Minibinder design against a GatB/YqeY domain-containing protein

The starting design is an 88-residue helical minibinder that lies against its target mainly through its fifth helix. The target is a GatB/YqeY domain-containing protein from Candidatus Collierbacteria, and the sequence used may be one domain of it. All structures and binding effects described here are computed predictions, not measurements.

Target sequence: MVSAQKSGDSRLLGALRLIVSELSYAQVDHKDGELPDEDVVRVLFKEAKKRKESMDIYEKAGALDRVEQERYELGIITRYLPEMMAEKDVEVEVDKVAAETGLVGGRLMGAVMGRLKGKAEGAVINKIVNEKYKG

Starting design: SLDEEAERIIRGMSPRGLEALAPGAPRLPPDIAEELREVIAELREAIDEDDRERRARQARRIREILERMPDPQQRRIFILRVAIAILQ

The two are predicted to dock like this:
């Protein structure tokens, strides 16, 4: 059995190297020096989403060791992401966009998702729009 | 905590890692950015001289600078960039 200290160091380094690799790849497409912080956050959100999707797949398959590995990596990535908006705060923004635009249904959903990109989960936005602003 | 983790990471930083920190400073208020540059220069000297006490002191100063950053997201990304610099 690998000791918790040694195992933790190895897993942390692996997660950070994953992040480095993905940021290095994104840097290739960015010609004006160091990636802006918003682009770094965008890469981190993408990687976090991949981990969440993999966890769902592995959980349904009963591959609990793989779920735990994905959860660990997700935890490291999440340290560097902004806190996601609470559903209450998302509802405030959906109401605001609806009042500003007059949109409903899918068009409202698209507008809110664009406005709250990186700050709110799409499922939360979808829930609120379907509950209050069904087109 | 992230601030304590940042201090530990910075304390173990290599000279190559220090070079990566300087480009990250432009997003900081000018007085904080200048202070950070000074601390990084002192930390580099401490690393070159293998002076563990000076390394610890300068790492602590960087943590104190991080506590003064007005934007929590700016602080989180700065810490990530520090961690990345250590790996290289």
């Amino acid at each position: 059995m690998v000791s918790a200290q040694k195992s933790g160091d190895s897993r942390l380094l692996g997660a950070l190297r994953l992040i480095v690799s993905e940021l290095s790849y994104a840097q290739v497409d960015h010609k004006d020096g160091e990636l802006p912080d918003e682009d770094v956050v965008r890469v981190l959100f993408k990687e976090a989403k991949k981990r969440k999707e993999s966890m769902d797949i592995y959980e349904k398959a009963g591959a609990l060791d793989r779920v735990e590995q994905e959860r660990y990596e997700l935890g490291i990535i999440t340290r560097y992401l902004p806190e996601m908006m609470a559903e209450k705060d998302v509802e405030v923004e959906v109401d605001k966009v609806a009042a500003e635009t007059g949109l409903v249904g899918g068009r409202l959903m698209g507008a809110v998702m664009g406005r709250l990109k990186g700050k709110a989960e799409g499922a939360v936005i979808n829930k609120i729009v379907n509950e209050k602003y069904k087109g | 905590s992230l601030d304590e983790e940042a201090e530990r990471i910075i304390r173990g930083m290599s000279p190559r890692g220090l070079e990566a920190l300087a480009p990250g400073a432009p997003r900081l208020p000018p007085d904080i950015a200048e202070e950070l540059r000074e601390v990084i220069a002192e930390l580099r000297e401490a690393i070159d001289e293998d002076d563990r006490e000076r390394r610890a002191r300068q790492a602590r100063r960087i943590r104190e600078i991080l506590e003064r950053m007005p934007d929590p997201q700016q602080r989180r990304i700065f810490i990530l960039r520090v961690a990345i610099a250590i790996l290289q």

Along helix 5, binder residues I77, L80, A83, I84 and L87 cover a largely nonpolar target surface that includes L16, I19, V20, V40, V41, L44 and Y80. Binder R81 forms salt bridges with target E34 and D37, while binder Q73 and R76 hydrogen-bond to the backbone of target Y80 and L81, respectively. Outside that helix, binder L2 rests on target Y80, and binder E5 and R27 pair with target R79 and E38. Each candidate is built from and compared with the best design so far, called the reference.

Candidate 1. With P to R at position 23, the predicted interface is better than that of the reference, here the starting design. Neither side chain at this helix 2 position holds a steady contact with the target, but nearby binder R27 gains a salt bridge to target E34. The benefit may be indirect: replacing proline frees the local backbone and adds positive charge near an acidic part of the target. The change is carried forward.

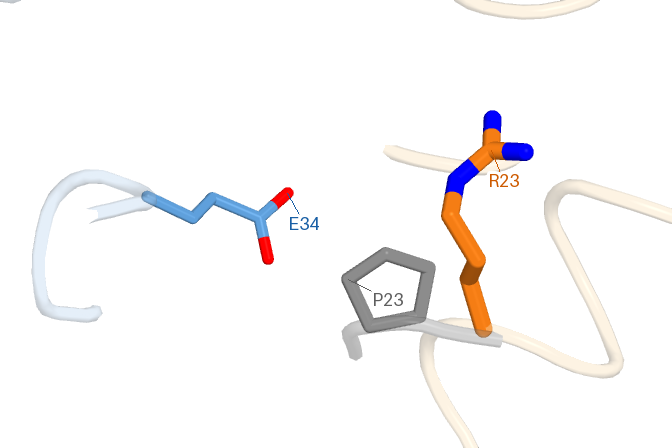
P to R at binder position 23 near target E34, with the old side chain in gray, the new one in orange and target residues in blue. In every panel, a dashed line is a polar contact in that particular model; the text counts only contacts that most of the models share.

Candidate 2. If R to K at position 76 and A to E at position 83 are made, binding is likely to be better. On helix 5, K76 keeps the arginine's hydrogen bond to the backbone of target L81 and its packing on target Y80, though it no longer packs on L81. Binder A83 has no steady contact in the reference, and the longer glutamate only grazes target L16 and Y80. These small differences do not explain the gain or show which change provides it. Both are kept.

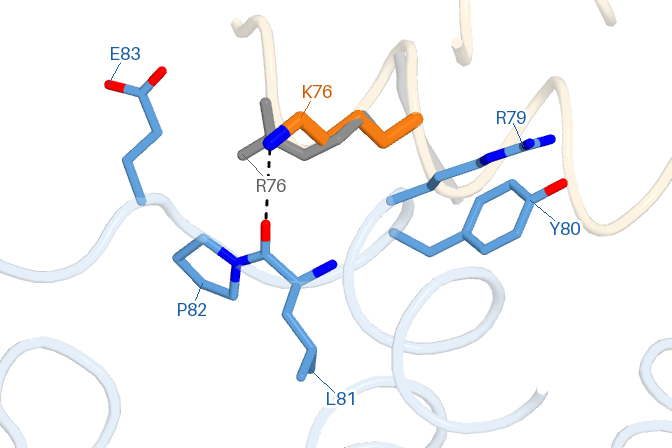
R to K at binder position 76, beside target R79, Y80, L81, P82 and E83.

Candidate 3. Under L to K at position 80, the interface is predicted to become much weaker, and the binder has no reliable placement. The leucine sits in the middle of the helix 5 face, against target I19, L44 and Y80. Lysine would put a charge among these side chains, probably losing contact with water without finding a partner in return. The reference keeps L80.

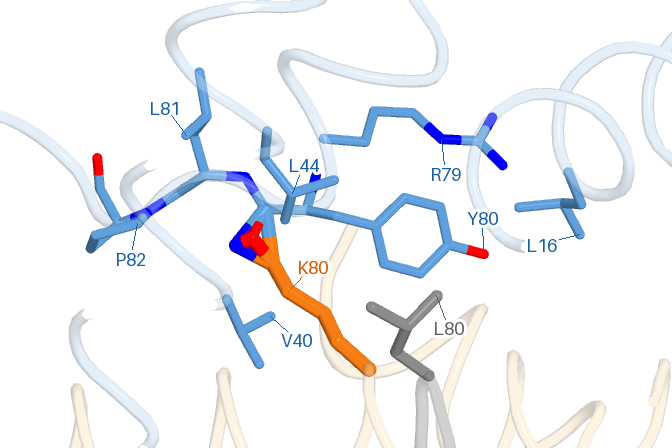
L to K at binder position 80, with target L16, V40, L44, Y80 and neighboring residues.

Candidate 4. With R to Y at position 27 and R to L at position 81, the predicted interface is far worse than the reference's, and the model cannot settle on a bound arrangement. In the reference, both arginines form salt bridges with target E34. R81 also pairs with target D37 and hydrogen-bonds to the backbone of target L35. Neither replacement offers a positive charge to this acidic patch, which plausibly explains the loss, though their separate effects are unknown. Both are dropped.

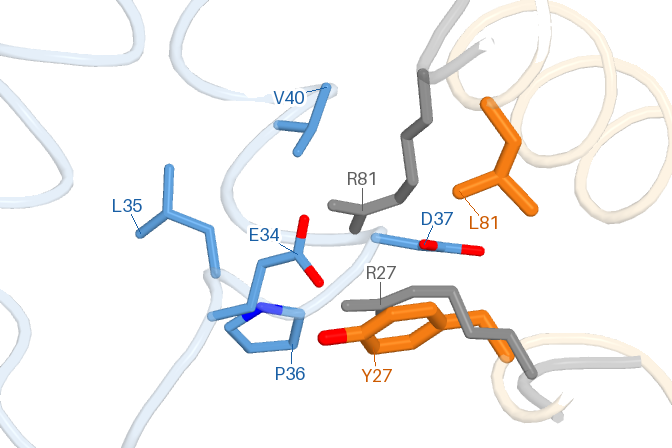
R to Y at binder position 27 and R to L at position 81, laid onto the reference pose beside target E34, L35, P36, D37 and V40.

Candidate 5. If R to E at position 81 and L to E at position 87 are made, binding is likely to be much poorer, with no dependable pose. Glutamate at 81 would face target E34 and D37, turning attraction into repulsion. At 87, near the end of helix 5, it would put a charge where leucine covers target M1, L13 and L16. Either mismatch could be enough, and neither change is kept.

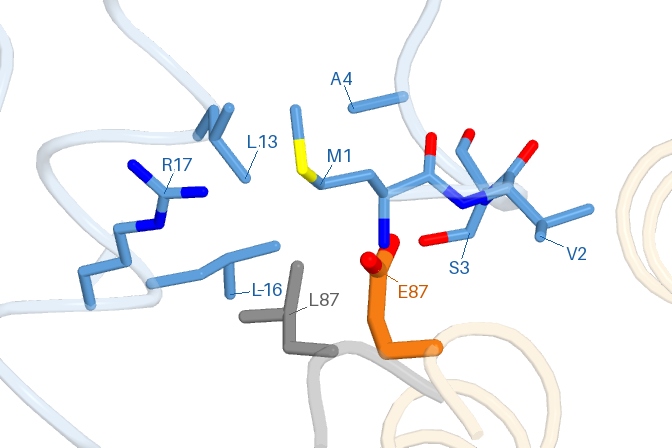
L to E at binder position 87, laid onto the reference pose near target M1, L13, L16 and R17.

Candidate 6. Under E to I at position 5 and I to W at position 9, the interface is expected to become stronger. Neither new residue on helix 1 makes steady contact with the target. The salt bridge from binder E5 to target R79 disappears, as does the packing of binder L2 on target Y80, while binder R23 gains a salt bridge to target E34. The nonpolar pair might alter how the binder's own helices pack, but the contacts leave the cause unclear. Both changes join the reference.

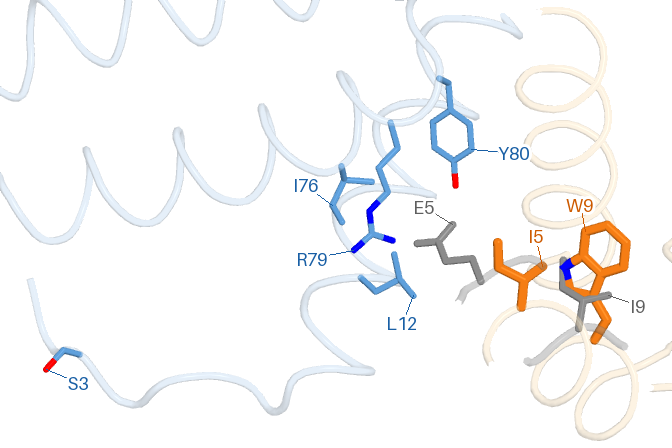
E to I at binder position 5 and I to W at position 9, with target S3, L12, I76, R79 and Y80.

Candidate 7. With I to L at position 84 and L to I at position 87, the predicted interface is about equal to the reference's. Binder L84 adds target L16 and I19 to the isoleucine's contact with V20, and binder Q88 also comes to rest on V20. Binder I87 keeps target L13 and L16 but loses R17. Both swaps preserve size and nonpolar character, which may be why the rearranged contacts make little difference. The reference is unchanged.

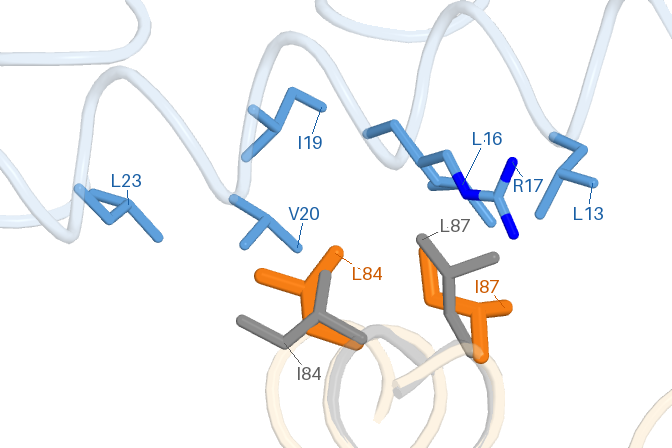
I to L at binder position 84 and L to I at position 87, against target L13, L16, R17, I19, V20 and L23.

Candidate 8. If R to W at position 27 and I to E at position 77 are made, binding is likely to be far poorer, and no trustworthy pose emerges. Tryptophan cannot replace the salt bridge to target E34. Binder I77 lies on target D37, V40 and V41, so glutamate would meet two nonpolar side chains and a like charge. That looks particularly unfavorable, although the pair does not isolate it. Both changes are discarded.

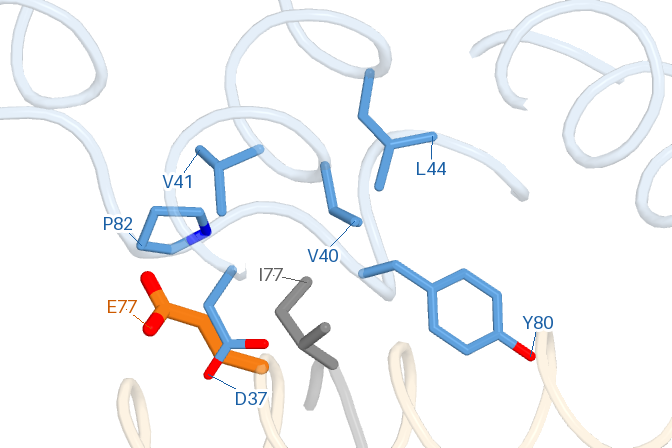
I to E at binder position 77, with target D37, V40, V41 and neighboring residues.

Candidate 9. Under L to H at position 80 and I to K at position 84, the interface is predicted to become much weaker, with the binder's position left uncertain. The original residues lie one helical turn apart and together cover target I19, V20, L44 and Y80. A polar ring and a charged amine probably suit this greasy surface poorly, consistent with candidate 3. The reference stands.

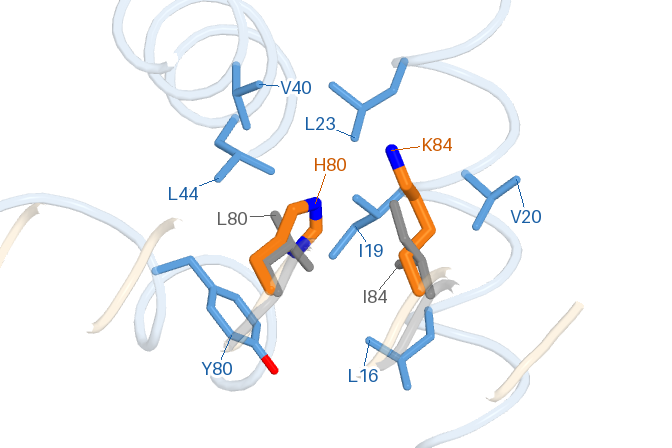
L to H at binder position 80 and I to K at position 84, laid onto the reference pose near target I19, V20, L44 and Y80.

Candidate 10. With R to H at position 8 and L to F at position 80, the predicted interface is worse than the reference's. On helix 1, the arginine only brushes target L12, whereas the histidine lies against target S3. Binder F80 keeps the leucine's partners and adds target L23 and V40, but binder L87 loses target R17. The larger ring may displace the helix, though this pair alone cannot assign the loss. Neither change is kept.

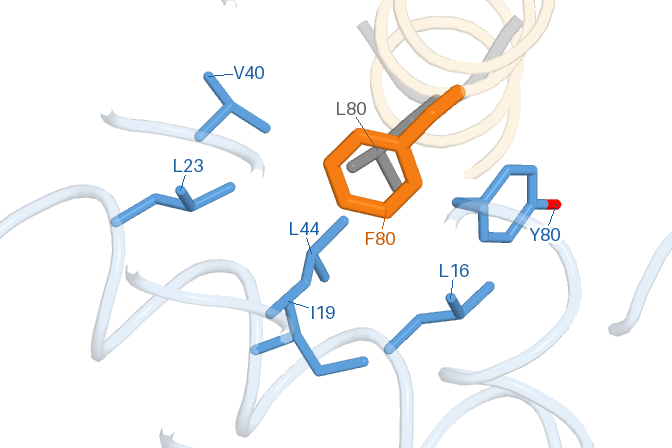
L to F at binder position 80, among target L16, I19, L23, V40, L44 and Y80.

Candidate 11. If R to Y at position 23 and I to V at position 77 are made, binding is likely to be poorer. Binder Y23 packs on and hydrogen-bonds to target E34, replacing a salt bridge with a neutral interaction. Binder V77, one carbon smaller than isoleucine, still meets target D37 and V40 but no longer reaches V41. The lost charge, the reduced coverage or both could be responsible. The reference keeps R23 and I77.

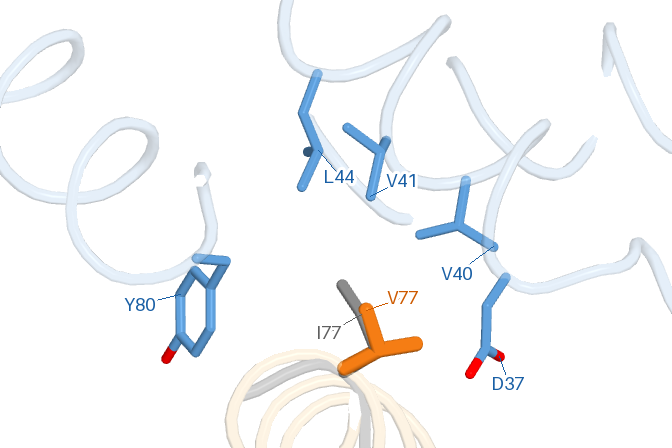
I to V at binder position 77, with target D37, V40, V41, L44 and Y80.

Candidate 12. Under E to F at position 83 and L to S at position 87, the interface is expected to become far weaker. The binder shifts: its F83 lands on target V20, and its S87 only skims target V20 and S24, leaving the leucine's site on L13, L16 and R17. Helix 1 picks up contacts, including a salt bridge from binder R8 to target D9, but binder R23, I77 and L80 lose target E34, V41 and I19, respectively. Serine may be too small and polar to hold the helix end, or the new ring may pull the helix out of place. Both changes are dropped.

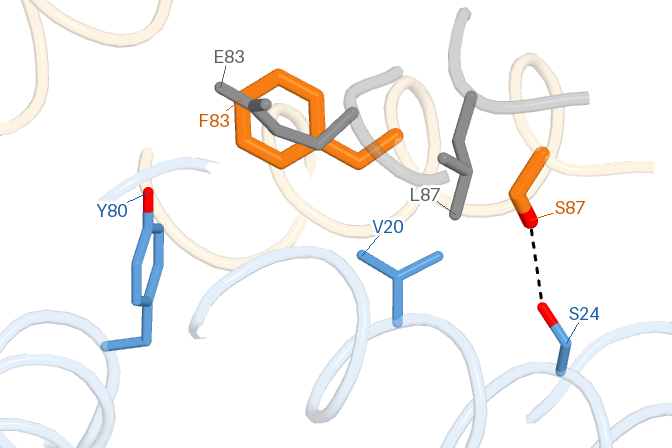
E to F at binder position 83 and L to S at position 87, with the reference binder laid onto the new pose near target V20, S24 and Y80.

Candidate 13. With L to F at position 80 alone, the predicted interface is worse than the reference's. As in candidate 10, the ring adds target L23 and V40 while binder L87 loses target R17. Binder R23 also gains packing on target E34. Phenylalanine is therefore enough to cause a loss without the change at position 8. Although it touches more of the target, it probably fits this space less well than leucine, which stays.

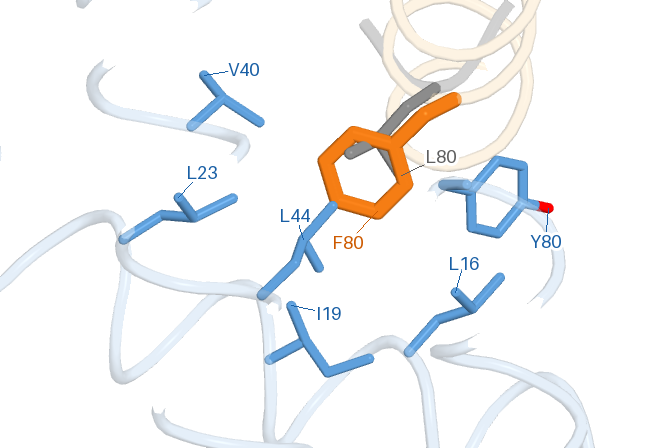
L to F at binder position 80, shown with target L16, I19, L23, V40, L44 and Y80.

Candidate 14. If R to L at position 27 and I to M at position 77 are made, binding is likely to be comparable. Binder L27 has no steady contact, so its position's salt bridge to target E34 is gone. Binder M77 retains target D37, V40 and V41 and adds Y80. Elsewhere, binder K76 gains target R79 and binder L80 loses target I19. Methionine may be compensating, but R27 appears dispensable here, which points toward positions 81 and 77 as the larger problems in candidates 4 and 8. The reference is retained.

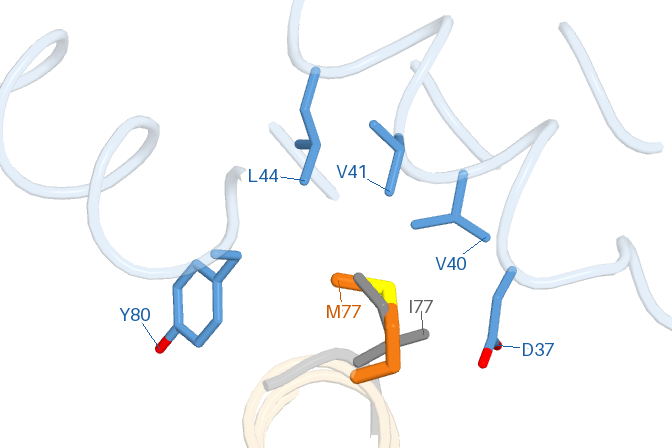
I to M at binder position 77, against target D37, V40, V41, L44 and Y80.

Candidate 15. Under G to H at position 12, the interface is predicted to become neither stronger nor weaker. Neither residue at this helix 1 position holds a steady target contact, so the added ring presumably has little to gain or disturb. The change is not carried forward.

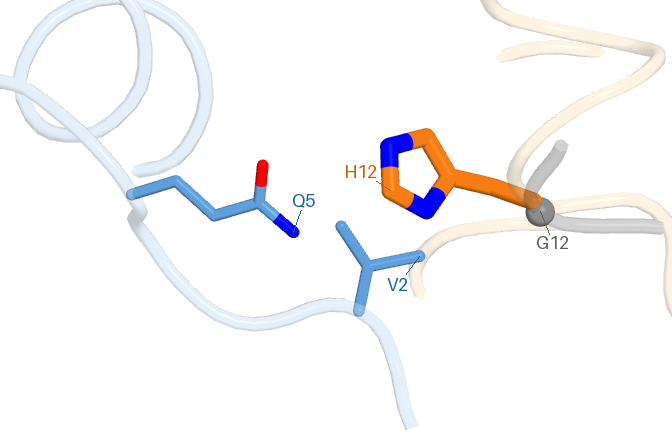
G to H at binder position 12, with target V2 and Q5.

Candidate 16. With Q to S at position 73 and L to M at position 87, the predicted interface is about equal to the reference's. At the start of helix 5, serine loses the glutamine's hydrogen bond to the backbone of target Y80 and only grazes target P82. Binder M87 keeps target L13, L16 and R17 and adds V20. The two effects may cancel, or both may be small. Neither change is adopted.

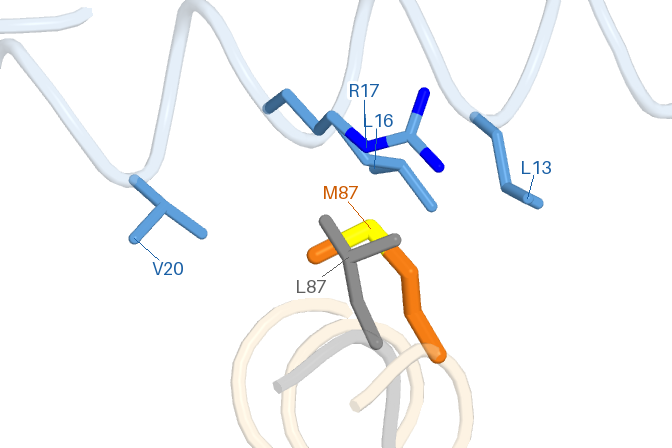
L to M at binder position 87, against target L13, L16, R17 and V20.

The best design overall is candidate 6. It carries E to I at position 5, I to W at position 9, P to R at position 23, R to K at position 76 and A to E at position 83. Its modelled interface is confidently placed, and its predicted binding is far better than that of the starting design.

Final design: SLDEIAERWIRGMSPRGLEALARGAPRLPPDIAEELREVIAELREAIDEDDRERRARQARRIREILERMPDPQQRKIFILRVEIAILQ

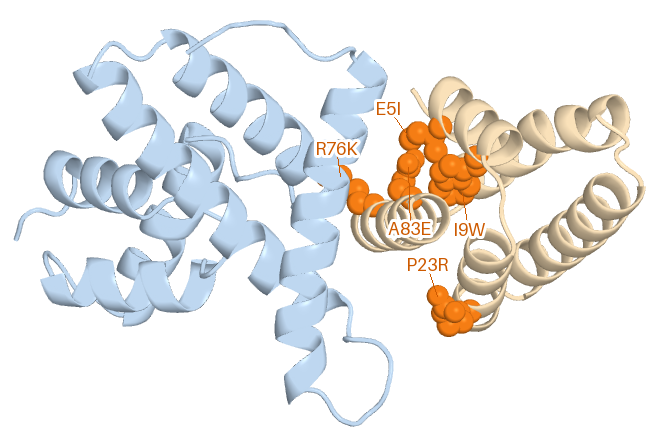
The whole final complex, with the target in pale blue, the binder in pale orange and the side chains that differ from the start as orange spheres.

For this target, the predictions favor a helix with a stripe of medium-sized nonpolar side chains at binder positions 77, 80, 84 and 87. Position 80, on target I19, L44 and Y80, has the clearest preference: leucine does better than phenylalanine and far better than lysine. Judging from paired changes, the others allow some latitude, with isoleucine or methionine at 77, isoleucine or leucine at 84, and leucine, isoleucine or methionine at 87.

Beside the stripe, the predictions favor positive charge facing target E34 and D37. Binder R81 appears central and is supported by R23 and the more replaceable R27. Binder K76 and Q73 add hydrogen bonds to the target backbone, though Q73 appears replaceable too. The results argue against charged or polar residues in the stripe, shrinking positions 77 or 87, and removing or reversing the charge at 81. Extra contacts alone are a poor guide, since all the retained changes lie outside the nonpolar stripe and several make no steady contact with the target.